Student: The target is a RimJ/RimL family protein N-acetyltransferase from Actinomycetes.

Target sequence: MTLADIWPVRRLRVTTSALELAVPGEDELAELAIRAAAGIYDPQSRFLARSPVAGWESGPSPQAERSFLRYYWASLADWRPSRWNLVMAVKVDGACVGVQEIGAQDFGITGTVSTGSWIARRFQGRGHGKEMRAAILHLAFAGLGADRADSAAWSTNAPSLGVSWSLGYRSNGTTIRAFDGARQEQINLVLDRERWESHRDDIAIHGLGDEVLELMDVKRAASR

Starting minibinder: SREAFRARVRSLATALRRAAAAMDDGDDDDGESMRELRAEVVDFLSDYLESNGNEDAAEFVSSLSDEDLIWLFFELFGDDV

Predicted complex (target, then binder):
């Protein structure tokens, strides 16, 4: 009996013709921690495009790496069907280029997921951000049967906002956050199922069996 | 019109790569090159985002710096070129 037999969420993958979303193994997790610590920001820009992994803090190496790992391990340890956050590596040609997250609170009642993501700076501007969000939206709507997907980006993160707009998201107000000792404006985004038009034959979900659905509070009742 | 759309994406991508390279080299003419190209790119991205239901696309896109405009273009279409 393997760890994946005990915790089948580890088998969950989403693939497209261009990339794969998968639960990171140990080497991939280390690679992601190193990329997170090295920065996802352009030093000539005020981008603060941190994903929901914003719980890790900057600092001298290896403090930032450890902070990312603590965040990742907390997502597993705190997992309940009533509240879960899935952190997936984004892989392109075998390299971990970033993270795509999806989470929910009381999904069986709310039908609502939240998403967040980041791409390491050297892999930005290559279309990966759009592709990985298309992939996670396919999981949300086609796989889990969500009615709504929420997201957010800092108001200064034009590429992230534009990608979300291109996928049909709309603005849903703003939130002022304290982040890294400074005031930051977060643009809240929403995509309803009715506006999700991007079904693609090349997106495939693997490992989404009954046990995983139960761990995510997914109810496969008759269609409404 | 799929052929026309993809041809326009490739044409804009080529022009934007050239403009970005000129900006890195510090060429005095780089600002004029991007200035001329900017209006076309703003119109293209605005039309694209509006076709996906975003009524505020033109205001959003027109407010972007040249760097963010280029970055957005390649985040949307980098896999097409």
């Amino acid at each position: 009996m393997t760890l994946a037999d005990i915790w089948p969420v580890r088998r969950l993958r989403v693939t497209t013709s261009a990339l794969e979303l998968a639960v990171p193994g140990e080497d991939e997790l280390a690679e992601l921690a190193i990329r997170a610590a090295a920065g996802i920001y352009d030093p000539q820009s005020r981008f603060l495009a941190r994903s929901p992994v914003a719980g890790w803090e900057s600092g001298p190496s290896p403090q930032a790496e450890r902070s990312f790992l603590r965040y990742y391990w907390a997502s597993l340890a705190d997992w309940r069907p009533s509240r879960w956050n899935l952190v997936m590596a984004v892989k392109v040609d075998g390299a971990c280029v970033g993270v795509q997250e999806i989470g929910a609170q009381d999904f069986g009642i709310t039908g609502t997921v939240s998403t967040g993501s980041w791409i390491a700076r050297r892999f930005q501007g290559r279309g990966h951000g759009k592709e990985m969000r298309a992939a996670i939206l396919h999981l949300a709507f086609a796989g889990l049967g969500a009615d709504r997907a929420d997201s957010a980006a800092w108001s200064t993160n034009a590429p992230s906002l534009g990608v979300s707009w291109s996928l049909g998201y709309r603005s849903n107000g703003t939130t002022i956050r304290a982040f890294d000792g400074a005031r930051q404006e977060q643009i809240n985004l929403v995509l309803d199922r009715e506006r999700w038009e991007s079904h693609r034959d090349d997106i495939a979900i693997h490992g989404l069996g009954d046990e995983v659905l139960e761990l995510m509070d997914v109810k496969r009742a008759a269609s409404r | 019109s799929r052929e026309a759309f993809r041809a326009r994406v490739r044409s804009l991508a080529t022009a934007l790569r050239r403009a970005a390279a000129a900006m890195d080299d510090g060429d005095d003419d780089d600002g004029e090159s991007m200035r001329e190209l900017r209006a076309e790119v703003v119109d293209f991205l605005s039309d694209y985002l509006e076709s996906n239901g975003n009524e505020d696309a033109a205001e959003f896109v027109s407010s972007l710096s040249d760097e963010d405009l280029i970055w957005l273009f390649f985040e949307l279409f980098g896999d097409d070129v």

All structures and effects on binding here are predictions rather than measurements, and may be mistaken.

The first mutant has arginine in place of Asn52, which touches target Ser166, and tryptophan in place of Phe60, which rests on target Ala158, Leu161, Gly162 and Trp165. What happens?

Tutor: The modelled interface improves greatly, and this becomes the baseline. Arg52 adds a hydrogen bond to the target's Ser166 backbone. Trp60 meets the same helical patch as the phenylalanine, and its larger ring probably covers it better. Either mutation, or both, could be responsible.

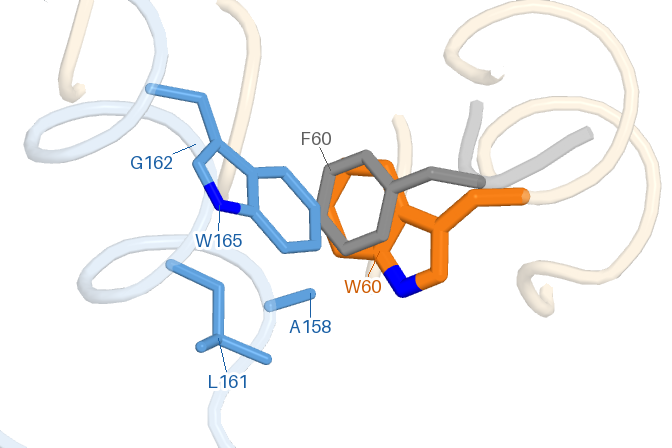
Tryptophan (orange) in place of Phe60 (gray), with target Ala158, Leu161, Gly162 and Trp165 (blue). Here and below, any dashes link polar atoms that lie close in one sampled model; the text counts only contacts that most of the models share.

Student: What about aspartate in place of Trp60, on that patch, with glutamine in place of Glu75? The glutamate hydrogen-bonds to the backbone of target Gly125 and Gly129 and touches Pro159 and Val163.

Tutor: That is predicted to be severely damaging, and the binder cannot be placed reliably. A short, charged side chain probably suits the largely nonpolar patch poorly, though Gln75 may contribute.

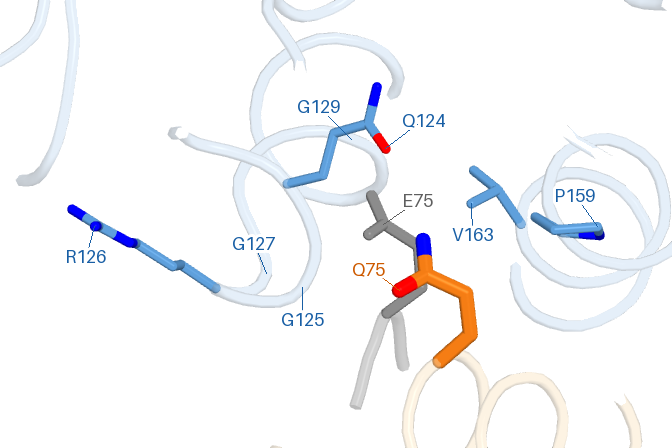
Glutamine in place of Glu75, near target Gly125, Gly129, Pro159 and Val163.

Student: And serine in place of Trp60, with methionine in place of Tyr48, which hydrogen-bonds to target Lys130 and touches Ser166?

Tutor: The pair is computed to be highly unfavorable, leaving no trustworthy arrangement to inspect. Methionine lacks tyrosine's hydroxyl and serine offers little packing surface, so both losses may matter.

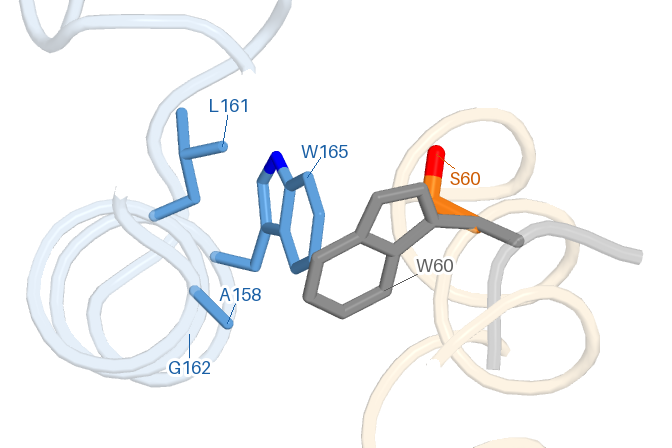
Serine in place of Trp60, facing target Ala158, Leu161, Gly162 and Trp165.

Student: Suppose histidine goes in place of Glu75, with its backbone bonds, and glutamine in place of Gly78, which grazes the target loop from Gly125 to Gly127?

Tutor: The modelled interface deteriorates sharply, and the binder's position becomes uncertain. Added bulk may crowd the loop, or the binder may need glycine's flexibility.

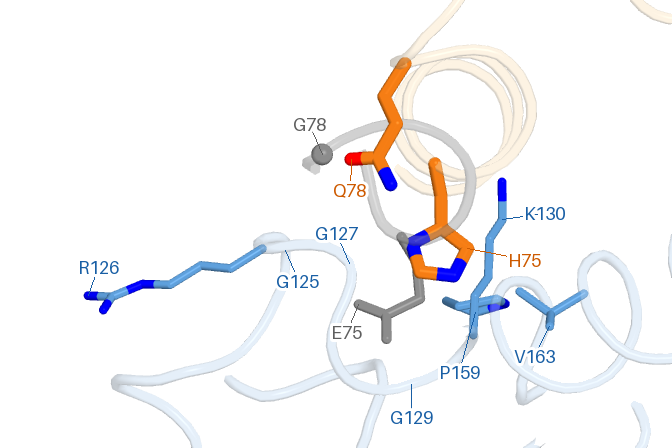
Histidine in place of Glu75 and glutamine in place of Gly78, by target Gly125, Arg126 and Gly127.

Student: How about valine in place of Leu72, which contacts target Gly162, and leucine in place of Phe74, which lies against target Gly125?

Tutor: This mutant is predicted to be advantageous and becomes the baseline. Val72 touches target Ala158, while Leu74 keeps the Gly125 contact and makes a backbone hydrogen bond with Gly127. Elsewhere, binder Arg52 gains a salt bridge to target Glu197, though some packing is lost. The smaller side chains may let the helix settle differently.

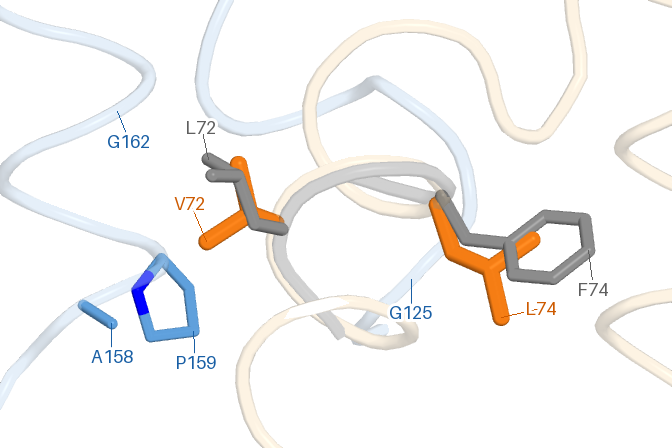
Valine in place of Leu72 and leucine in place of Phe74, with target Gly125, Ala158 and Gly162.

Student: What of alanine in place of Phe5 and aspartate in place of Ala21? Neither original residue consistently meets the target.

Tutor: They are predicted to be tolerated, with no clear gain, so the baseline stays. Neither replacement makes steady contact either, which probably explains it.

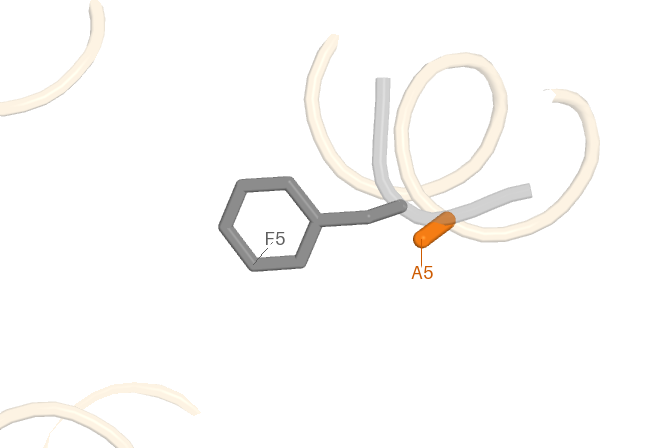
Alanine in place of Phe5, with no target residue close enough to draw.

Student: Next is lysine in place of Asp68, which touches target Ala158, and phenylalanine in place of Leu76, which touches target Val163.

Tutor: Together they are computed to be very unfavorable, with no dependable bound structure. The ring may not fit leucine's space, but the charge reversal could also be at fault.

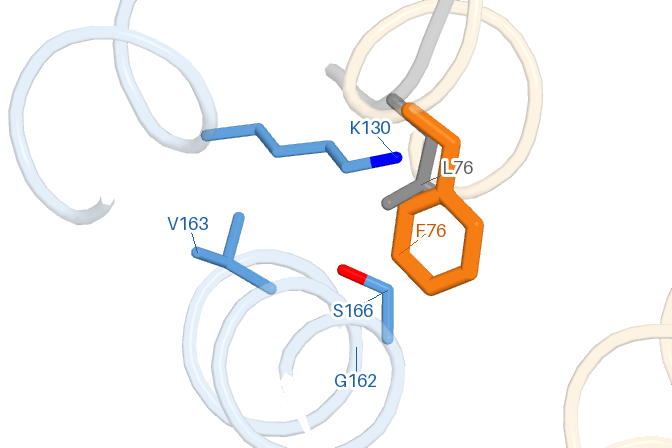
Phenylalanine in place of Leu76, near target Lys130, Gly162, Val163 and Ser166.

Student: And valine in place of Asn54, which brushes target Trp165, with leucine in place of Glu75, the partner of target Gly125 and Gly129?

Tutor: Here the modelled interface deteriorates greatly. Val54 rests on Trp165 and Leu75 on target Pro159 and Val163, but the glutamate's hydrogen bonds disappear, as does binder Tyr48's bond to target Lys130. The new nonpolar contacts apparently do not compensate.

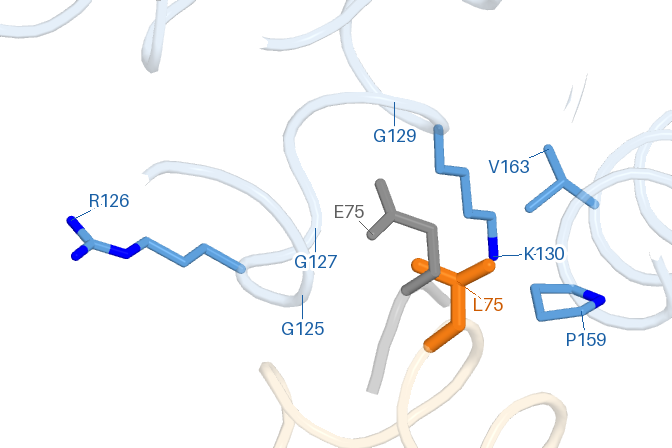
Leucine in place of Glu75, beside target Gly125, Gly129, Pro159 and Val163.

Student: At that same target loop, what about phenylalanine in place of Glu75 and tyrosine in place of the lightly touching Gly78?

Tutor: These are predicted to be very damaging. Phe75 contacts target Gly125 and Pro159, and Tyr78 lies along the loop, but the hydrogen bonds from binder positions 48 and 75 are again lost. Two rings may push the binder out of position.

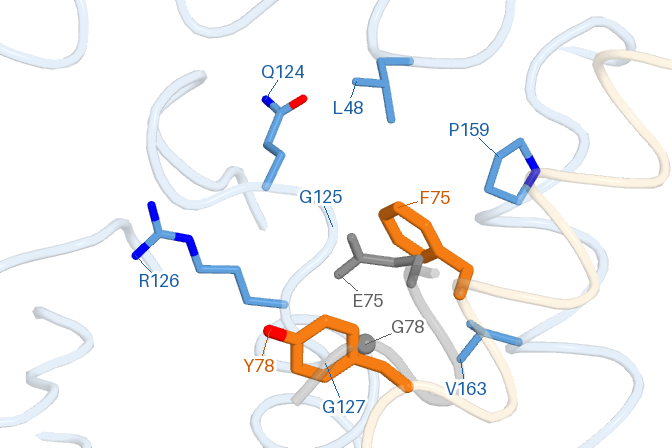
Phenylalanine in place of Glu75 and tyrosine in place of Gly78, with target Gly125, Arg126, Gly127 and Pro159.

Student: Consider tyrosine in place of Trp71, which contacts target Arg46 and Gly125, and tryptophan in place of Leu76, against target Val163.

Tutor: The result is computed to be strongly unfavorable, and no convincing placement emerges. Crowding at 76 is again plausible, as is lost ring surface at 71.

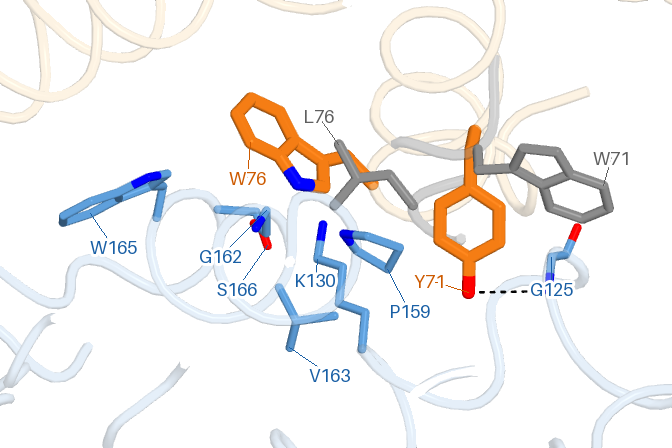
Tyrosine in place of Trp71 and tryptophan in place of Leu76, near target Gly125, Pro159 and Val163.

Student: What if isoleucine goes in place of Val72, on target Ala158, with tyrosine in place of Gly78, at the edge of the target loop?

Tutor: The modelled interface deteriorates. Ile72 extends to target Pro159, and Tyr78 meets Arg126 and Gly127. However, binder Tyr48 and Asp79 lose their hydrogen bonds to target Lys130 and Arg126, respectively, which may outweigh new bonds from Glu75 to the loop.

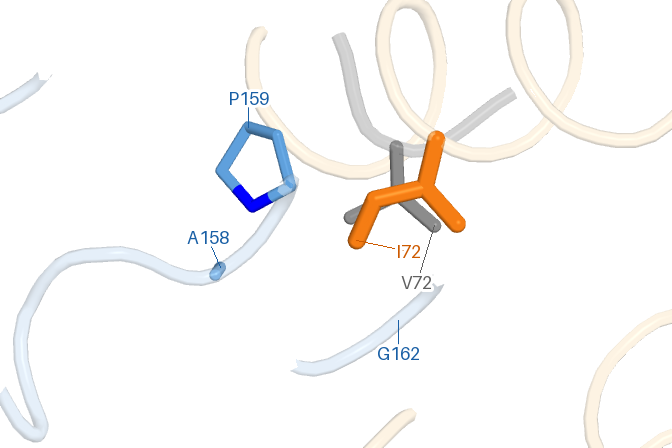
Isoleucine in place of Val72, with target Ala158, Pro159 and Gly162.

Student: How about methionine in place of Leu49, which touches target Trp165 and Ser166, and proline in place of Leu74, which meets target Gly125 and Gly127?

Tutor: That combination is predicted to be damaging. Met49 adds target Gly162 and Pro74 keeps leucine's contacts, so their contacts don't explain it. Proline may strain the binder's helix, and nearby Asp79 does lose its bond to target Arg126.

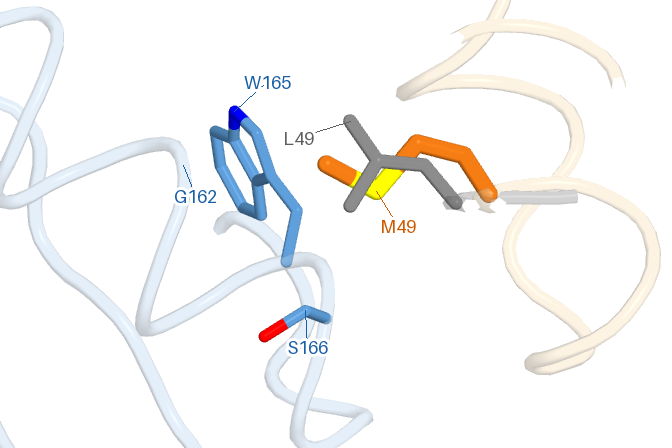
Methionine in place of Leu49, beside target Gly162, Trp165 and Ser166.

Student: And alanine in place of Glu3 with arginine in place of Asp47, where there is no lasting target contact?

Tutor: They are computed to be about neutral, and the baseline stands. Neither new residue engages the target steadily, so these charges seem to matter little.

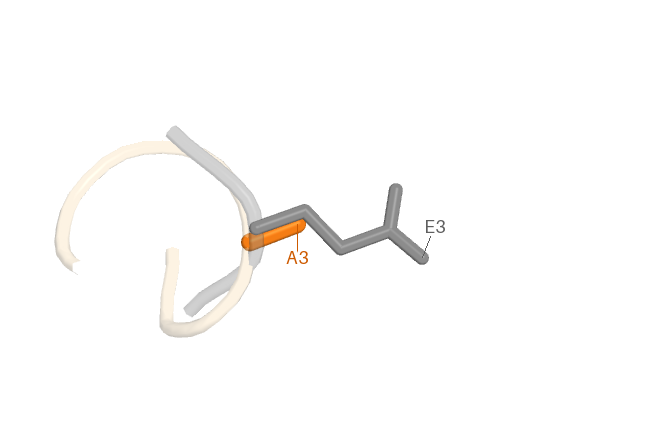
Alanine in place of Glu3, with no target residue in drawing range.

Student: What about tyrosine in place of Asn54, just reaching target Trp165, and threonine in place of Glu75, bonded to target Gly125 and Gly129?

Tutor: This mutant is predicted to be tolerated, roughly matching the baseline without replacing it. Tyr54 leans on Trp165 and Thr75 on target Pro159. So the glutamate's bonds appear dispensable in this pairing: the tyrosine may compensate, or compact threonine may fit where larger replacements do not.

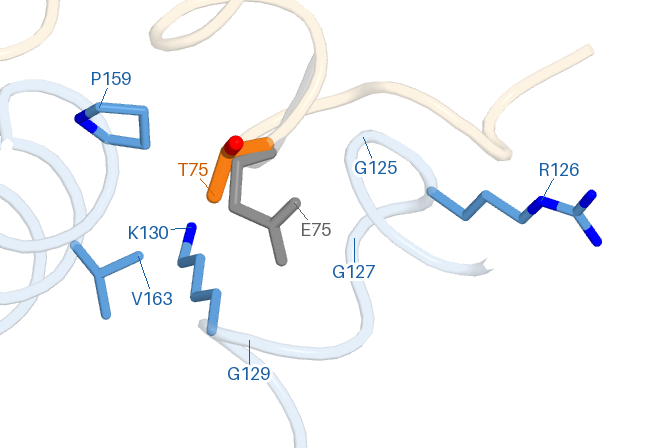
Threonine in place of Glu75, near target Gly125, Gly129 and Pro159.

Student: Take methionine in place of Asn54, skimming target Trp165, and glutamine in place of Trp60, on the helical patch.

Tutor: The modelled interface deteriorates badly, and the new contacts cannot be assigned. Every mutant with a smaller, polar residue at 60 fares this way, which points to the missing ring, although each carries a second mutation.

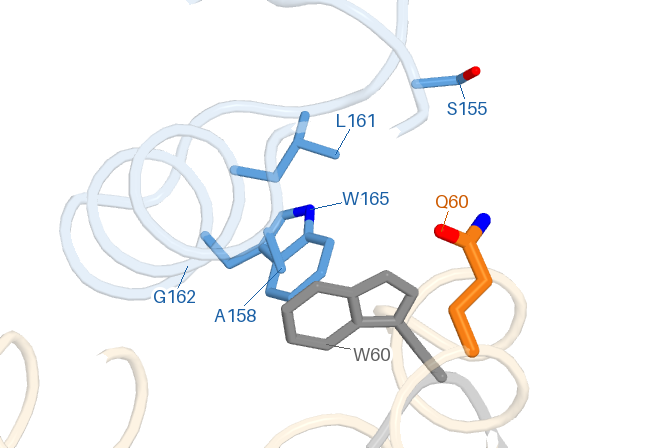
Glutamine in place of Trp60, facing target Ala158, Leu161, Gly162 and Trp165.

Student: And methionine in place of Leu76, on target Val163, with isoleucine in place of Gly78, which skirts the target loop?

Tutor: That is computed to be highly unfavorable. Met76 trades Val163 for target Gly162 and Ser166 and bonds through its backbone to Lys130, while binder Tyr48 loses its own bond there. Ile78 touches target Arg126 and Gly127. Losing leucine's shape or adding bulk at 78 may shift the fit.

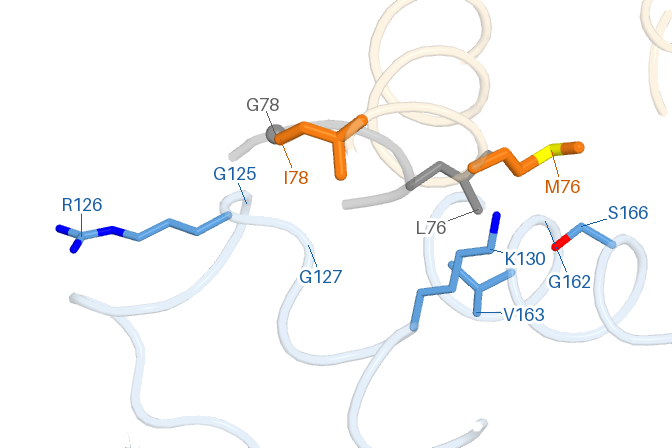
Methionine in place of Leu76 and isoleucine in place of Gly78, with target Arg126, Gly127, Val163 and Ser166.

Student: Which design comes out best?

Tutor: The baseline carrying Arg52, Trp60, Val72 and Leu74. It is predicted to be far better than the start, with a confidently modelled interface.

Its sequence is: SREAFRARVRSLATALRRAAAAMDDGDDDDGESMRELRAEVVDFLSDYLESRGNEDAAEWVSSLSDEDLIWVFLELFGDDV

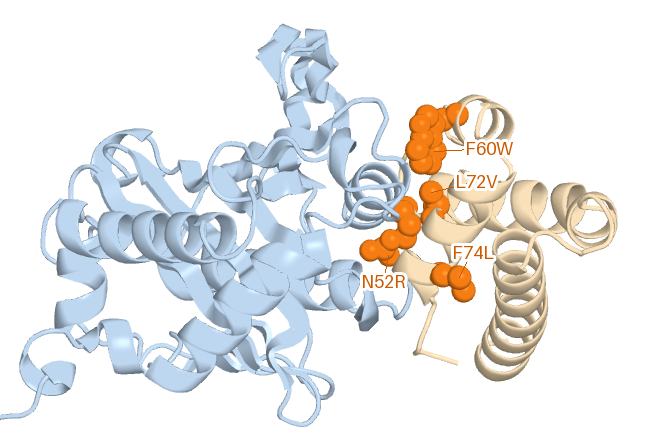
The final complex, with the target pale blue, the binder pale orange and side chains that differ from the start as orange spheres.

Student: What does this target want from a binder?

Tutor: The predictions favor a large aromatic at binder position 60, covering the target helix from Ala158 to Trp165, supported by Leu49, Val72 and Leu76. Around these sit polar links: binder Tyr48 to target Lys130, Arg52 to target Ser166 and Glu197, and Glu67 to target Arg46.

Along the target's glycine-rich loop, they favor packing from binder Trp71 and Leu74, with hydrogen bonds from Leu74, Glu75 and Asp79 to its backbone. Threonine at 75 is tolerated alongside Tyr54.

They argue against smaller polar residues at 60, proline at 74, bulky nonpolar residues at 75, and replacing Leu76 or Gly78. Because the mutations all come in pairs, each preference for a single position remains an inference.